Refining a nanobody against ribosomal protein L25

The surface that this binder covers on 50S ribosomal protein L25, from Actinomycetes, is assembled from short strands, a helix and neighbouring loops. Nonpolar side chains lie there among acidic and basic ones. The binder is a nanobody (VHH) of 113 residues. All structures and binding effects described here are computed, and none has been measured.

Target sequence: MSENVLVVESRTEFGKGAARRARRAGFVPGVLYGAGEETLHLDVPGHDLFLIARSTKGAKVELQLDGKKIAAFIKSVQVHPVSRALLHVDFQLDK

Starting binder sequence: DVQLQASGGGSVQAGGSLRLSCVASQNISRFIYLGWYRQVPGSQRERVALIHKDNTAYAGSVEGRFTISRDNAKNSIYLQMNNLKPEDSAVYYCRATSYSAYWGQGTQVTVSS

This is the structural model for those sequences.
């Protein structure tokens, strides 16, 4: 329920350069989709995401975005095969 | 319950500099994100600069020209804007986020060519 909380930010800039800048700043670019809702593009705090993803596969999370609480689960996490850095995360709405 | 007061906007020629300030009514060390956004009428607000912990992020269009900083003792967030261009003209808003997001009232920046 609220055990795995990620306070996220909306992304307003996209593309390869924007993603690299986000990662340099400690974010993992991500998306939230499902339930017929429009896809949301997120900057996700990378260290917090890593801790959740390390301990629980497919974890349920509460995404907090601009004061809204969104129930979701981690659908997939892309990891660089050499550096093991988190590259991208997919969240799917839990309903 | 949190008030943010933005100031420091004005008119400047291209190539010039401005420093924006944003004073919070509460201790800014409690916020997860501190940032500056800008908006041109008819467009969505875009993130210009952000502080998260010890990390900063910038929009590509301002990287290398703008610097965000904070002064916890003064409960203030700053945006130093150098080498300003006409396309930087906008209303600039400061933002502080924990569970909820709080916005300043905005300060106008106008850059003439």
């Amino acid at each position: 329920m609220s055990e795995n909380v990620l306070v996220v930010e909306s992304r307003t800039e996209f593309g390869k350069g924007a993603a690299r800048r986000a990662r340099r700043a400690g974010f993992v670019p991500g998306v939230l989709y499902g339930a017929g809702e429009e896809t949301l593009h997120l900057d996700v705090p990378g260290h917090d995401l890593f801790l959740i993803a390390r301990s629980t596969k497919g974890a349920k999370v509460e995404l907090q975005l601009d004061g809204k609480k969104i129930a979701a689960f981690i659908k997939s996490v892309q990891v660089h095969p050499v550096s093991r850095a988190l590259l991208h995360v997919d969240f799917q709405l839990d309903k | 319950d949190v008030q943010l007061q933005a100031s420091g906007g004005g008119s400047v020629q291209a190539g010039g500099s401005l420093r924006l300030s944003c004073v919070a009514s509460q201790n800014i060390s409690r916020f997860i994100y501190l940032g500056w956004y800008r908006q041109v009428p008819g467009s969505q607000r875009e993130r210009v600069a952000l502080i998260h912990k010890d990390n900063t992020a910038y929009a590509g269009s301002v990287e290398g020209r703008f610097t965000i900083s904070r002064d916890n003792a003064k409960n203030s967030i700053y945006l130093q804007m150098n080498n300003l261009k006409p396309e930087d003209s906008a209303v600039y808003y400061c933002r502080a986020t924990s569970y909820s997001a709080y916005w300043g009232q905005g300060t106008q920046v106008t850059v003439s060519s």

Residues are numbered sequentially along each chain, without an antibody numbering scheme. At the outset, the binder's CDR1 lies against target V7, and its CDR2 covers target A25, F27 and P45. In CDR3, R95 pairs with target E9 and D66, while Y99 rests on target Q64. Framework residues add polar contacts. Every edit is in the binder, and each design is compared with the reference, the best design so far, which is initially the starting sequence.

On first inspection, A59W seems to hurt predicted binding. A59, in CDR2, only grazes target E13, and with tryptophan the model finds no reliable binding arrangement. The large ring may not fit at this polar margin, and the edit is dropped.

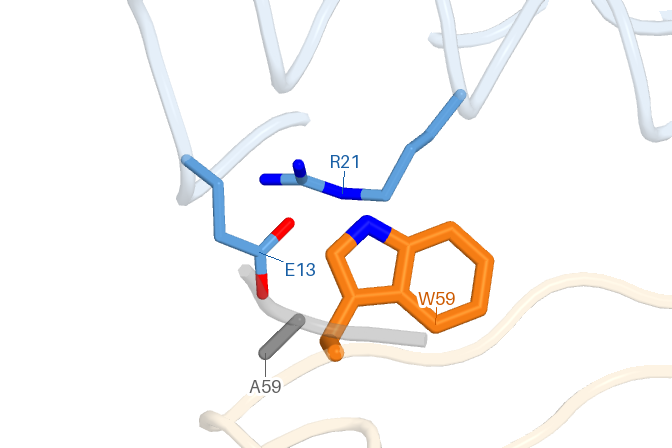
A59W is shown near target E13 and R21, with the old side chain gray, the new one orange and target residues blue, as in all the close-ups. Here and below, any dashes link polar atoms that lie close in one sampled model; the description keeps to bonds found in a majority of the models.

The binder bearing Y33H and S98F is predicted to engage the target less tightly than the reference does. Y33, in CDR1, lies against target V7, E9 and F27 and hydrogen-bonds to the V7 backbone, whereas S98, in CDR3, merely brushes V7. The variant cannot be placed with confidence. Histidine may be too short to replace tyrosine, or phenylalanine may crowd the strand. Neither edit is kept.

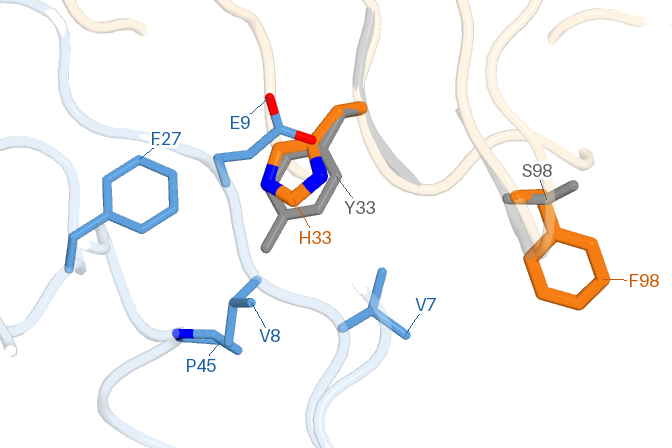
Y33H and S98F are laid onto the earlier design's pose, near target V7, E9 and F27.

After L50I, the binder is expected to show about the same affinity as the reference. Both isomers pack against target E9 and F27 from CDR2, so moving the branch point preserves the nonpolar contact. Framework E63 loses its contact with target R21 at no evident cost. The reference stands.

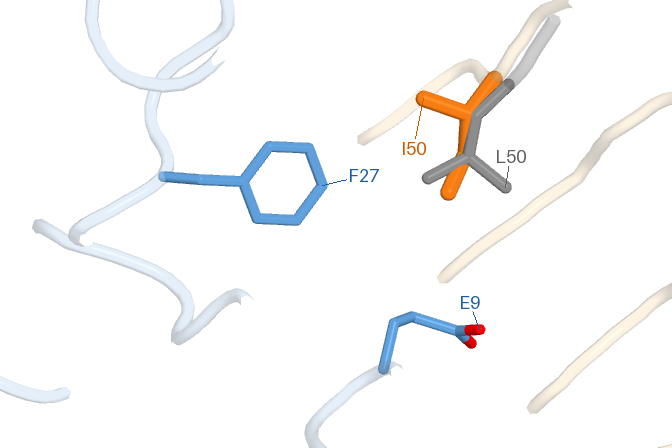
L50I is shown with target E9 and F27.

The computed effect of H52R is to leave binding much as it was. Arginine keeps this CDR2 position's packing on target F27 and P45 and forms a salt bridge with target D48. The neighbouring K53 loses its own bridge to D48, however, so one ion pair seems simply to replace another. The edit is not adopted.

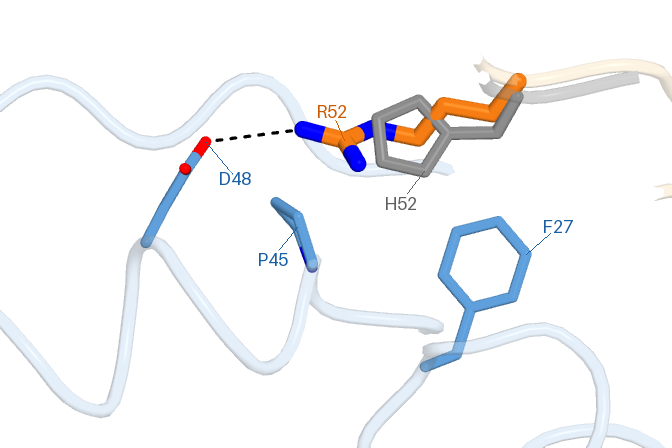
H52R is shown with target F27, P45 and D48.

K53I seems neutral for predicted binding. Isoleucine gives up the salt bridge from CDR2 to target D48 and finds no lasting contact, and binder E63 again leaves target R21. The bridge evidently contributes little, as is common for ion pairs exposed to water. K53 stays.

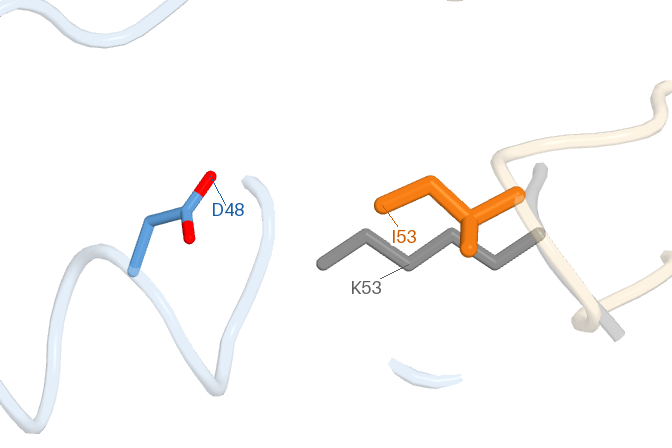
K53I is shown with target D48.

Carrying L50T and Y58R, the binder is modelled to hold the target less tightly than the reference does. L50 had packed on target E9 and F27, while Y58, also in CDR2, lay at the fringe of target E13 and R21. No dependable complex emerges. Threonine offers less nonpolar surface, and arginine could be repelled by R21, but the two effects cannot be separated. Both edits are discarded.

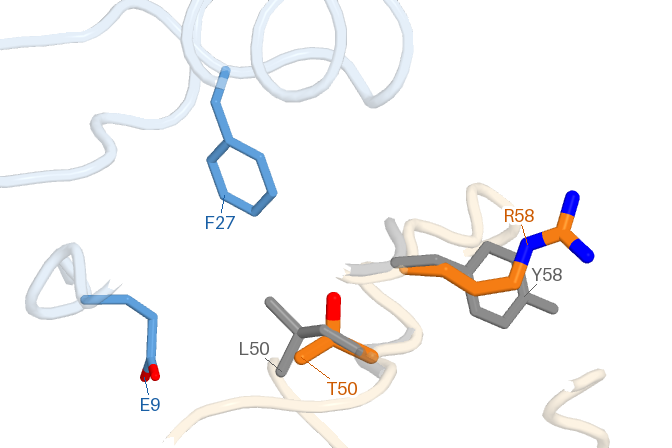
L50T and Y58R are laid onto the earlier design's pose, with target E9 and F27.

After A57D and R95K, the binder shows a large predicted gain in affinity. Lysine keeps the salt bridges to target E9 and D66. In CDR2, aspartate packs on target A25, which alanine scarcely reached, although it also lies near the like charge of target D43. Binder T97 gains a hydrogen bond to target E9, and the backbone of binder Y58 gains one to target R21. Meanwhile, the binder loses K53's bridge to target D48, N55's bond to the target A25 backbone and E63's contact with target R21. The interface appears to resettle, though this design cannot divide the credit between its edits. It becomes the reference.

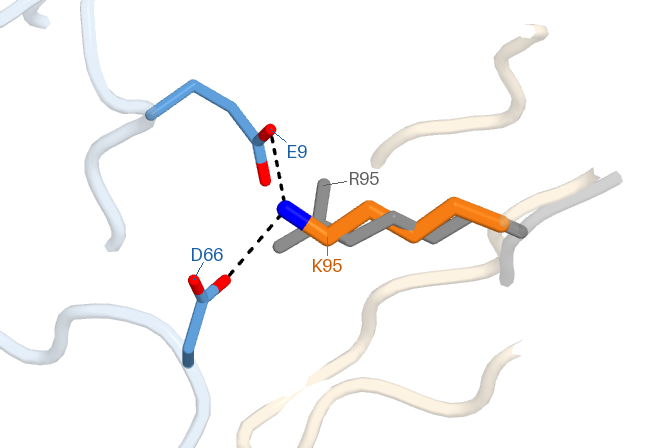
R95K is shown with target E9 and D66.

Together, Y33D and N55Q sharply reduce predicted binding. Y33 had joined target V7, E9 and F27, and N55, in CDR2, had rested on target A25. The variant has no trustworthy placement. Aspartate removes the ring and brings a negative charge toward E9, a plausible cause, although the longer glutamine may contribute. Neither edit is retained.

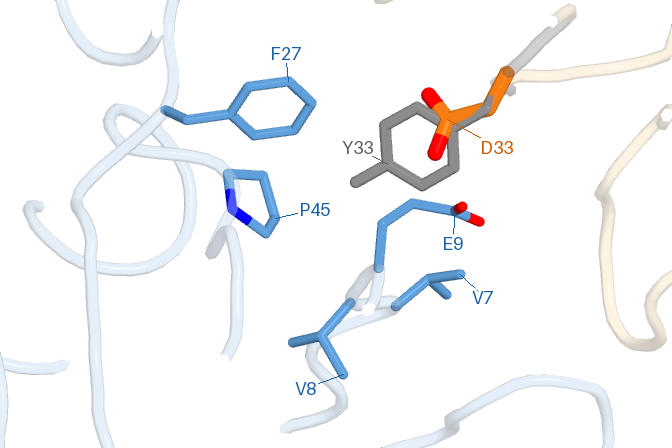
Y33D is laid onto the earlier design's pose, near target V7, E9 and F27.

H52E seems to hurt predicted binding severely. Histidine had covered target F27 and P45, and with glutamate the model no longer settles on a complex. Since arginine was tolerated here earlier, the likely difficulty is a negative charge on a nonpolar patch near target D48. The reference is unchanged.

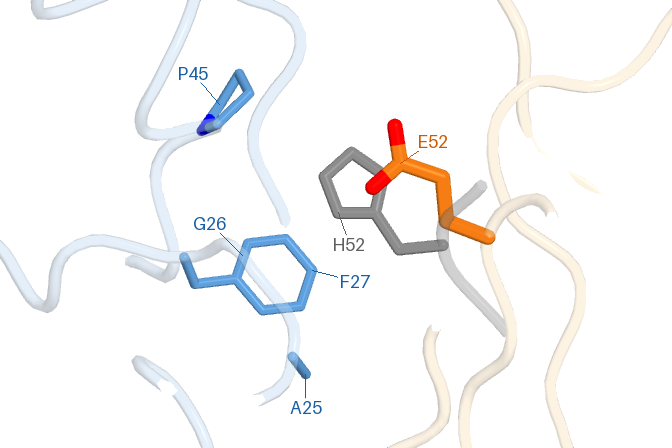
H52E is laid onto the earlier design's pose, with target A25, G26, F27 and P45.

The binder bearing Y33V and Y58V is predicted to engage the target far less tightly than the reference does. V33 still touches target E9 and F27 but loses both the packing and the hydrogen bond at target V7. V58 keeps the bond to target R21, which needs only its backbone. Binder D57 moves from target A25 and D43 into a salt bridge with R21, and binder H52 reaches target G26, without making up the deficit. The lost hold on V7 is the likeliest explanation, and both edits are dropped.

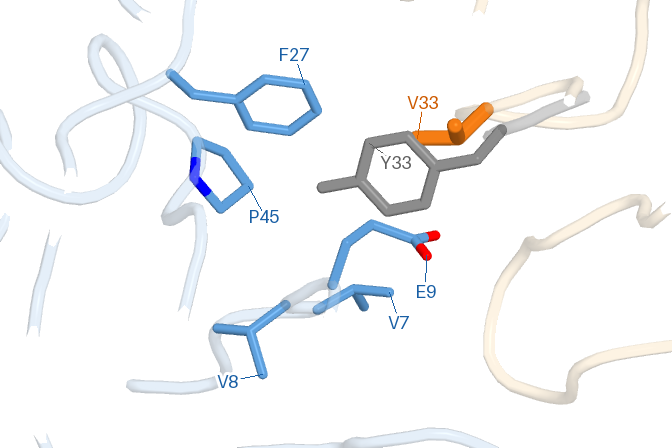
Y33V is shown with target V7, E9 and F27.

After A59N, the binder is expected to gain affinity over the reference. Like alanine, asparagine only skims target E13 and R21, so the contacts do not explain the improvement. A small polar group may suit this charged margin, where tryptophan fared poorly. The reference now includes N59.

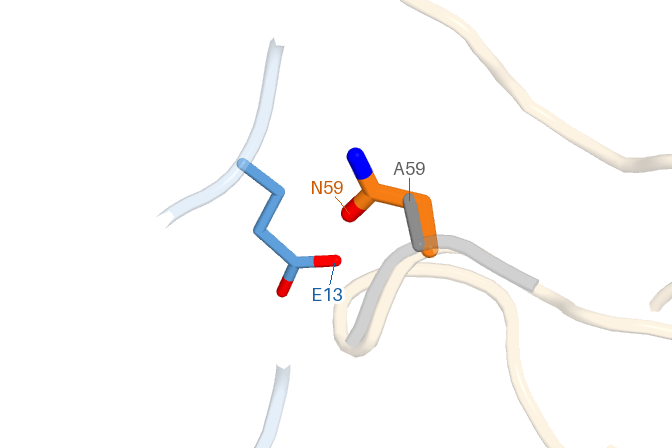
A59N is shown with target E13.

The combined effect of Y33L and S100R is a steep fall in computed binding. Leucine is nonpolar but cannot reproduce tyrosine's hydrogen bond to target V7, and arginine adds bulk and charge in CDR3 where serine hardly met target G67. The variant's position on the target is uncertain, and either edit could be responsible. Both are set aside.

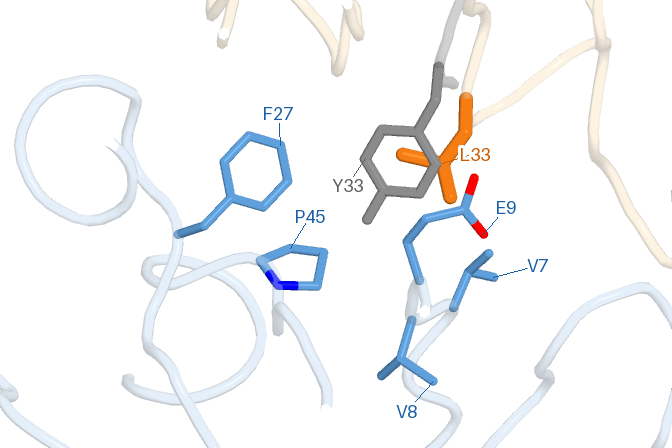
Y33L is shown with target V7, E9 and F27.

K95R, which restores the original residue, seems to hurt predicted binding greatly. Arginine still bridges target E9 and D66, but binder H52 loses a hydrogen bond that it makes to the target A25 backbone in the reference. This single edit shows that lysine matters in the present background. Its compact charged tip may let the other loops seat better than the broad guanidinium group does, though the salt bridges themselves reveal no difference. K95 stays.

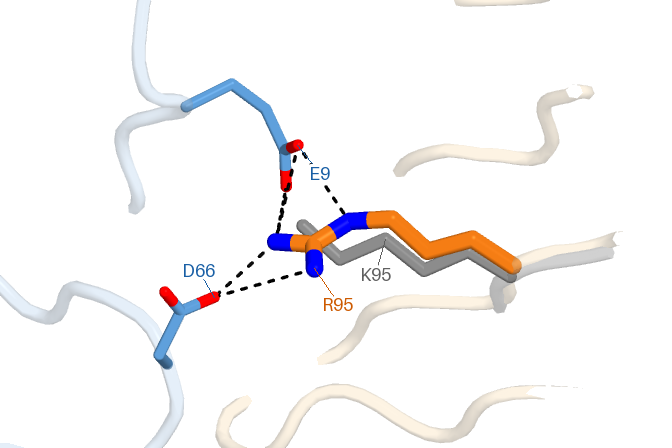
K95R is shown with target E9 and D66.

With L50I and H52F, the binder is modelled to engage the target more tightly than the reference does. I50 packs on target E9 and F27, whereas leucine in the reference reaches only F27. F52 gives up histidine's bond to the target A25 backbone but covers target G26 as well as F27 and P45. Binder N55 now bonds to that backbone, and binder D57 is no longer close to target D43. A nonpolar ring plausibly suits this patch. L50I was neutral alone, but in a different background, so the gain belongs to the pair. Both edits enter the reference.

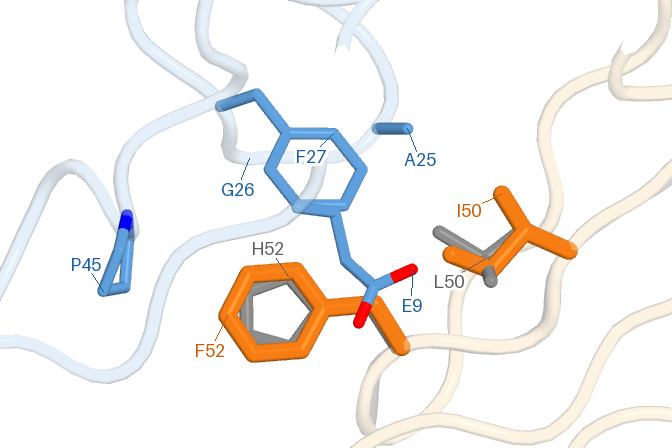
L50I and H52F are shown with target E9, A25, G26, F27 and P45.

After Y33W and S98L, the binder shows a predicted loss in affinity. Tryptophan keeps the hydrogen bond to the target V7 backbone and the contacts with target E9 and F27, but trades packing on V7 for target D43 and P45. L98, like serine, only brushes V7. Binder D57 shifts from target A25 to F27, and binder Y99 loses its contact with target V5. The larger ring may displace its neighbours, though leucine could share the blame. Neither edit is kept.

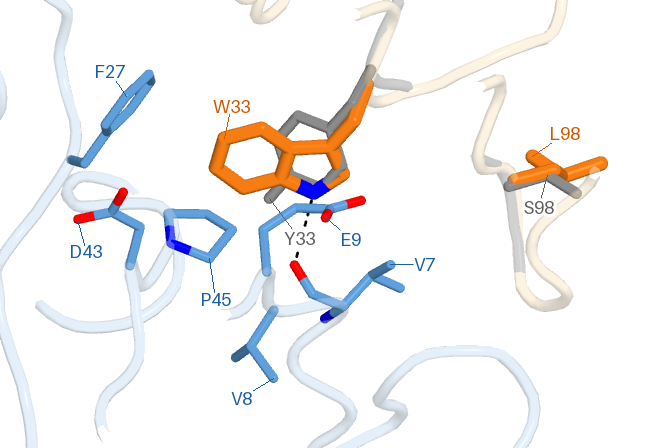
Y33W and S98L are shown with target V7, E9, F27, D43 and P45.

Y99F and S100N together leave computed binding essentially as it was. F99 loses target V5 but keeps the packing on target V7 and Q64 and the backbone-to-backbone hydrogen bond with target G67. N100 remains at the edge of G67, as serine was. The tyrosine hydroxyl therefore appears dispensable here, and the reference stands.

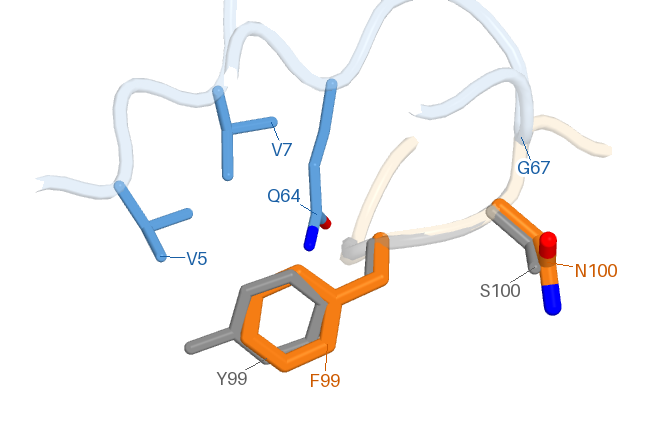
Y99F and S100N are shown with target V5, V7, Q64 and G67.

I32P with F52Y seems to hurt predicted binding badly. Proline abandons isoleucine's packing on target V7 and may also constrain CDR1. Y52 keeps target F27 and P45 but loses G26, and hydrogen-bonds to target D48, which binder K53 also bridges again. Elsewhere, binder I50 leaves target E9, Y58 loses its bond to target R21, and Y99 leaves target V5. Contacts with D48 seem a poor exchange for these, whichever edit drives the change. Both are dropped.

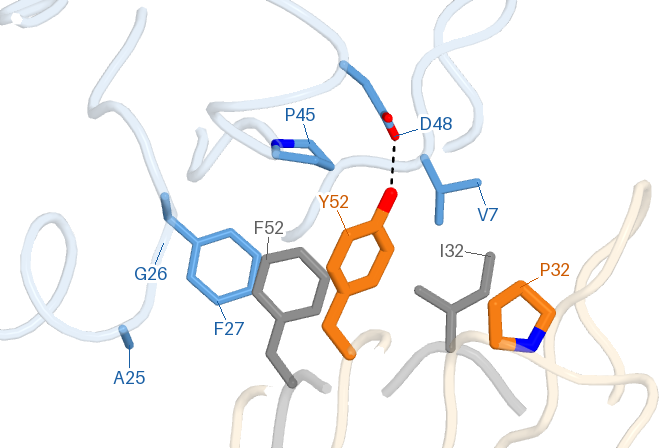
I32P and F52Y are shown with target V7, G26, F27, P45 and D48.

The binder bearing Y33N and Y58F is expected to engage the target far less tightly than the reference does. No convincing complex is found. Phenylalanine could in principle keep the backbone bond from position 58 to target R21, whereas asparagine lacks the ring that spans target V7, E9 and F27. Position 33 is thus the likelier cause, and the reference is retained.

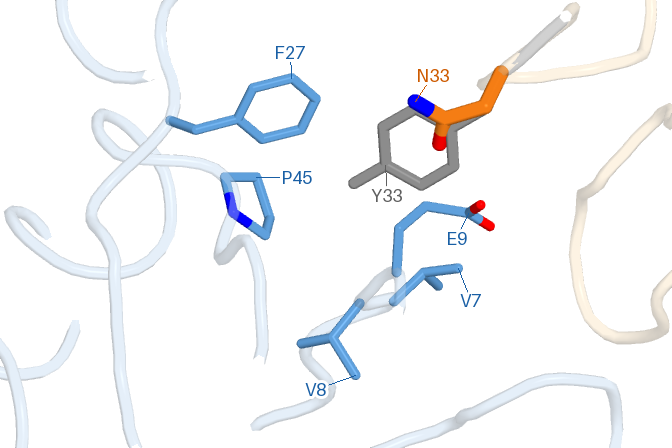
Y33N is laid onto the earlier design's pose, near target V7, E9 and F27.

After D57F and N59R, the binder is predicted to lose affinity. F57 keeps the packing on target R21 but exchanges A25 for A22. R59 packs on target E13 and hydrogen-bonds to the target T12 backbone, both beyond asparagine's light touch, and binder E63 forms a salt bridge with target R24. The added contacts do not explain the loss, although removing an acid and adding a base beside the target's arginines may be unfavourable. Neither edit is adopted.

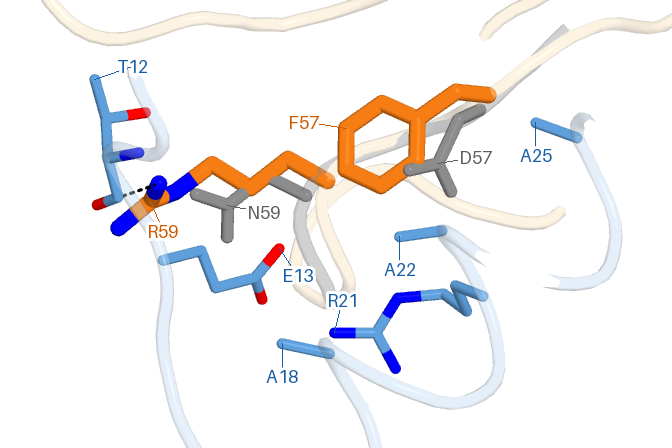
D57F and N59R are shown with target T12, E13, R21, A22 and A25.

The best design overall carries L50I, H52F, A57D, A59N and R95K. It is predicted to bind far better than the starting nanobody, and its interface is modelled with confidence.

Final binder sequence: DVQLQASGGGSVQAGGSLRLSCVASQNISRFIYLGWYRQVPGSQRERVAIIFKDNTDYNGSVEGRFTISRDNAKNSIYLQMNNLKPEDSAVYYCKATSYSAYWGQGTQVTVSS

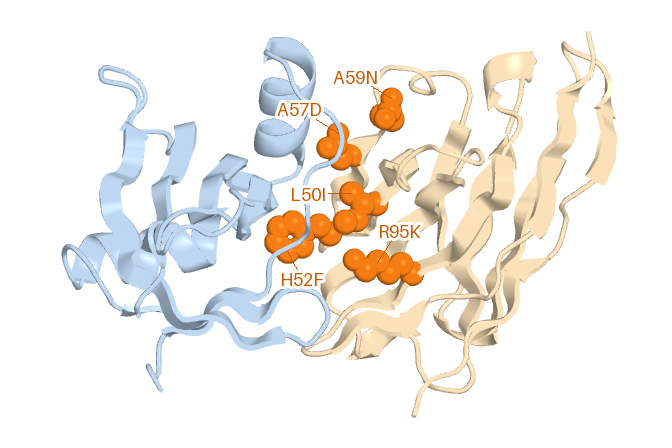
The whole final complex shows the target in pale blue, the binder in pale orange and the side chains that differ from the start as orange spheres.

The predictions favor a binder that covers the target's nonpolar V7, F27 and P45 while satisfying the nearby acids. Binder I32 and Y33 hold V7, with the tyrosine also bonding to its backbone. Every design that replaces Y33 fares worse, although each carries a second edit. Isoleucine at 50 and phenylalanine at 52 together suit the patch around target F27. Lysine at 95 is preferred to arginine for pairing with target E9 and D66, and binder Y37 and T97 add hydrogen bonds to E9. At 99, either tyrosine or phenylalanine serves against target V7 and Q64.

Along the target's helix and the loop before it, the predictions favor modest polar side chains, with asparagine at binder position 59 and, less certainly, aspartate at 57. They argue against glutamate at 52, bulky residues at 59 and, from a paired edit, proline at 32. They also offer little reward for reaching toward target D48, particularly when the central packing is given up in exchange.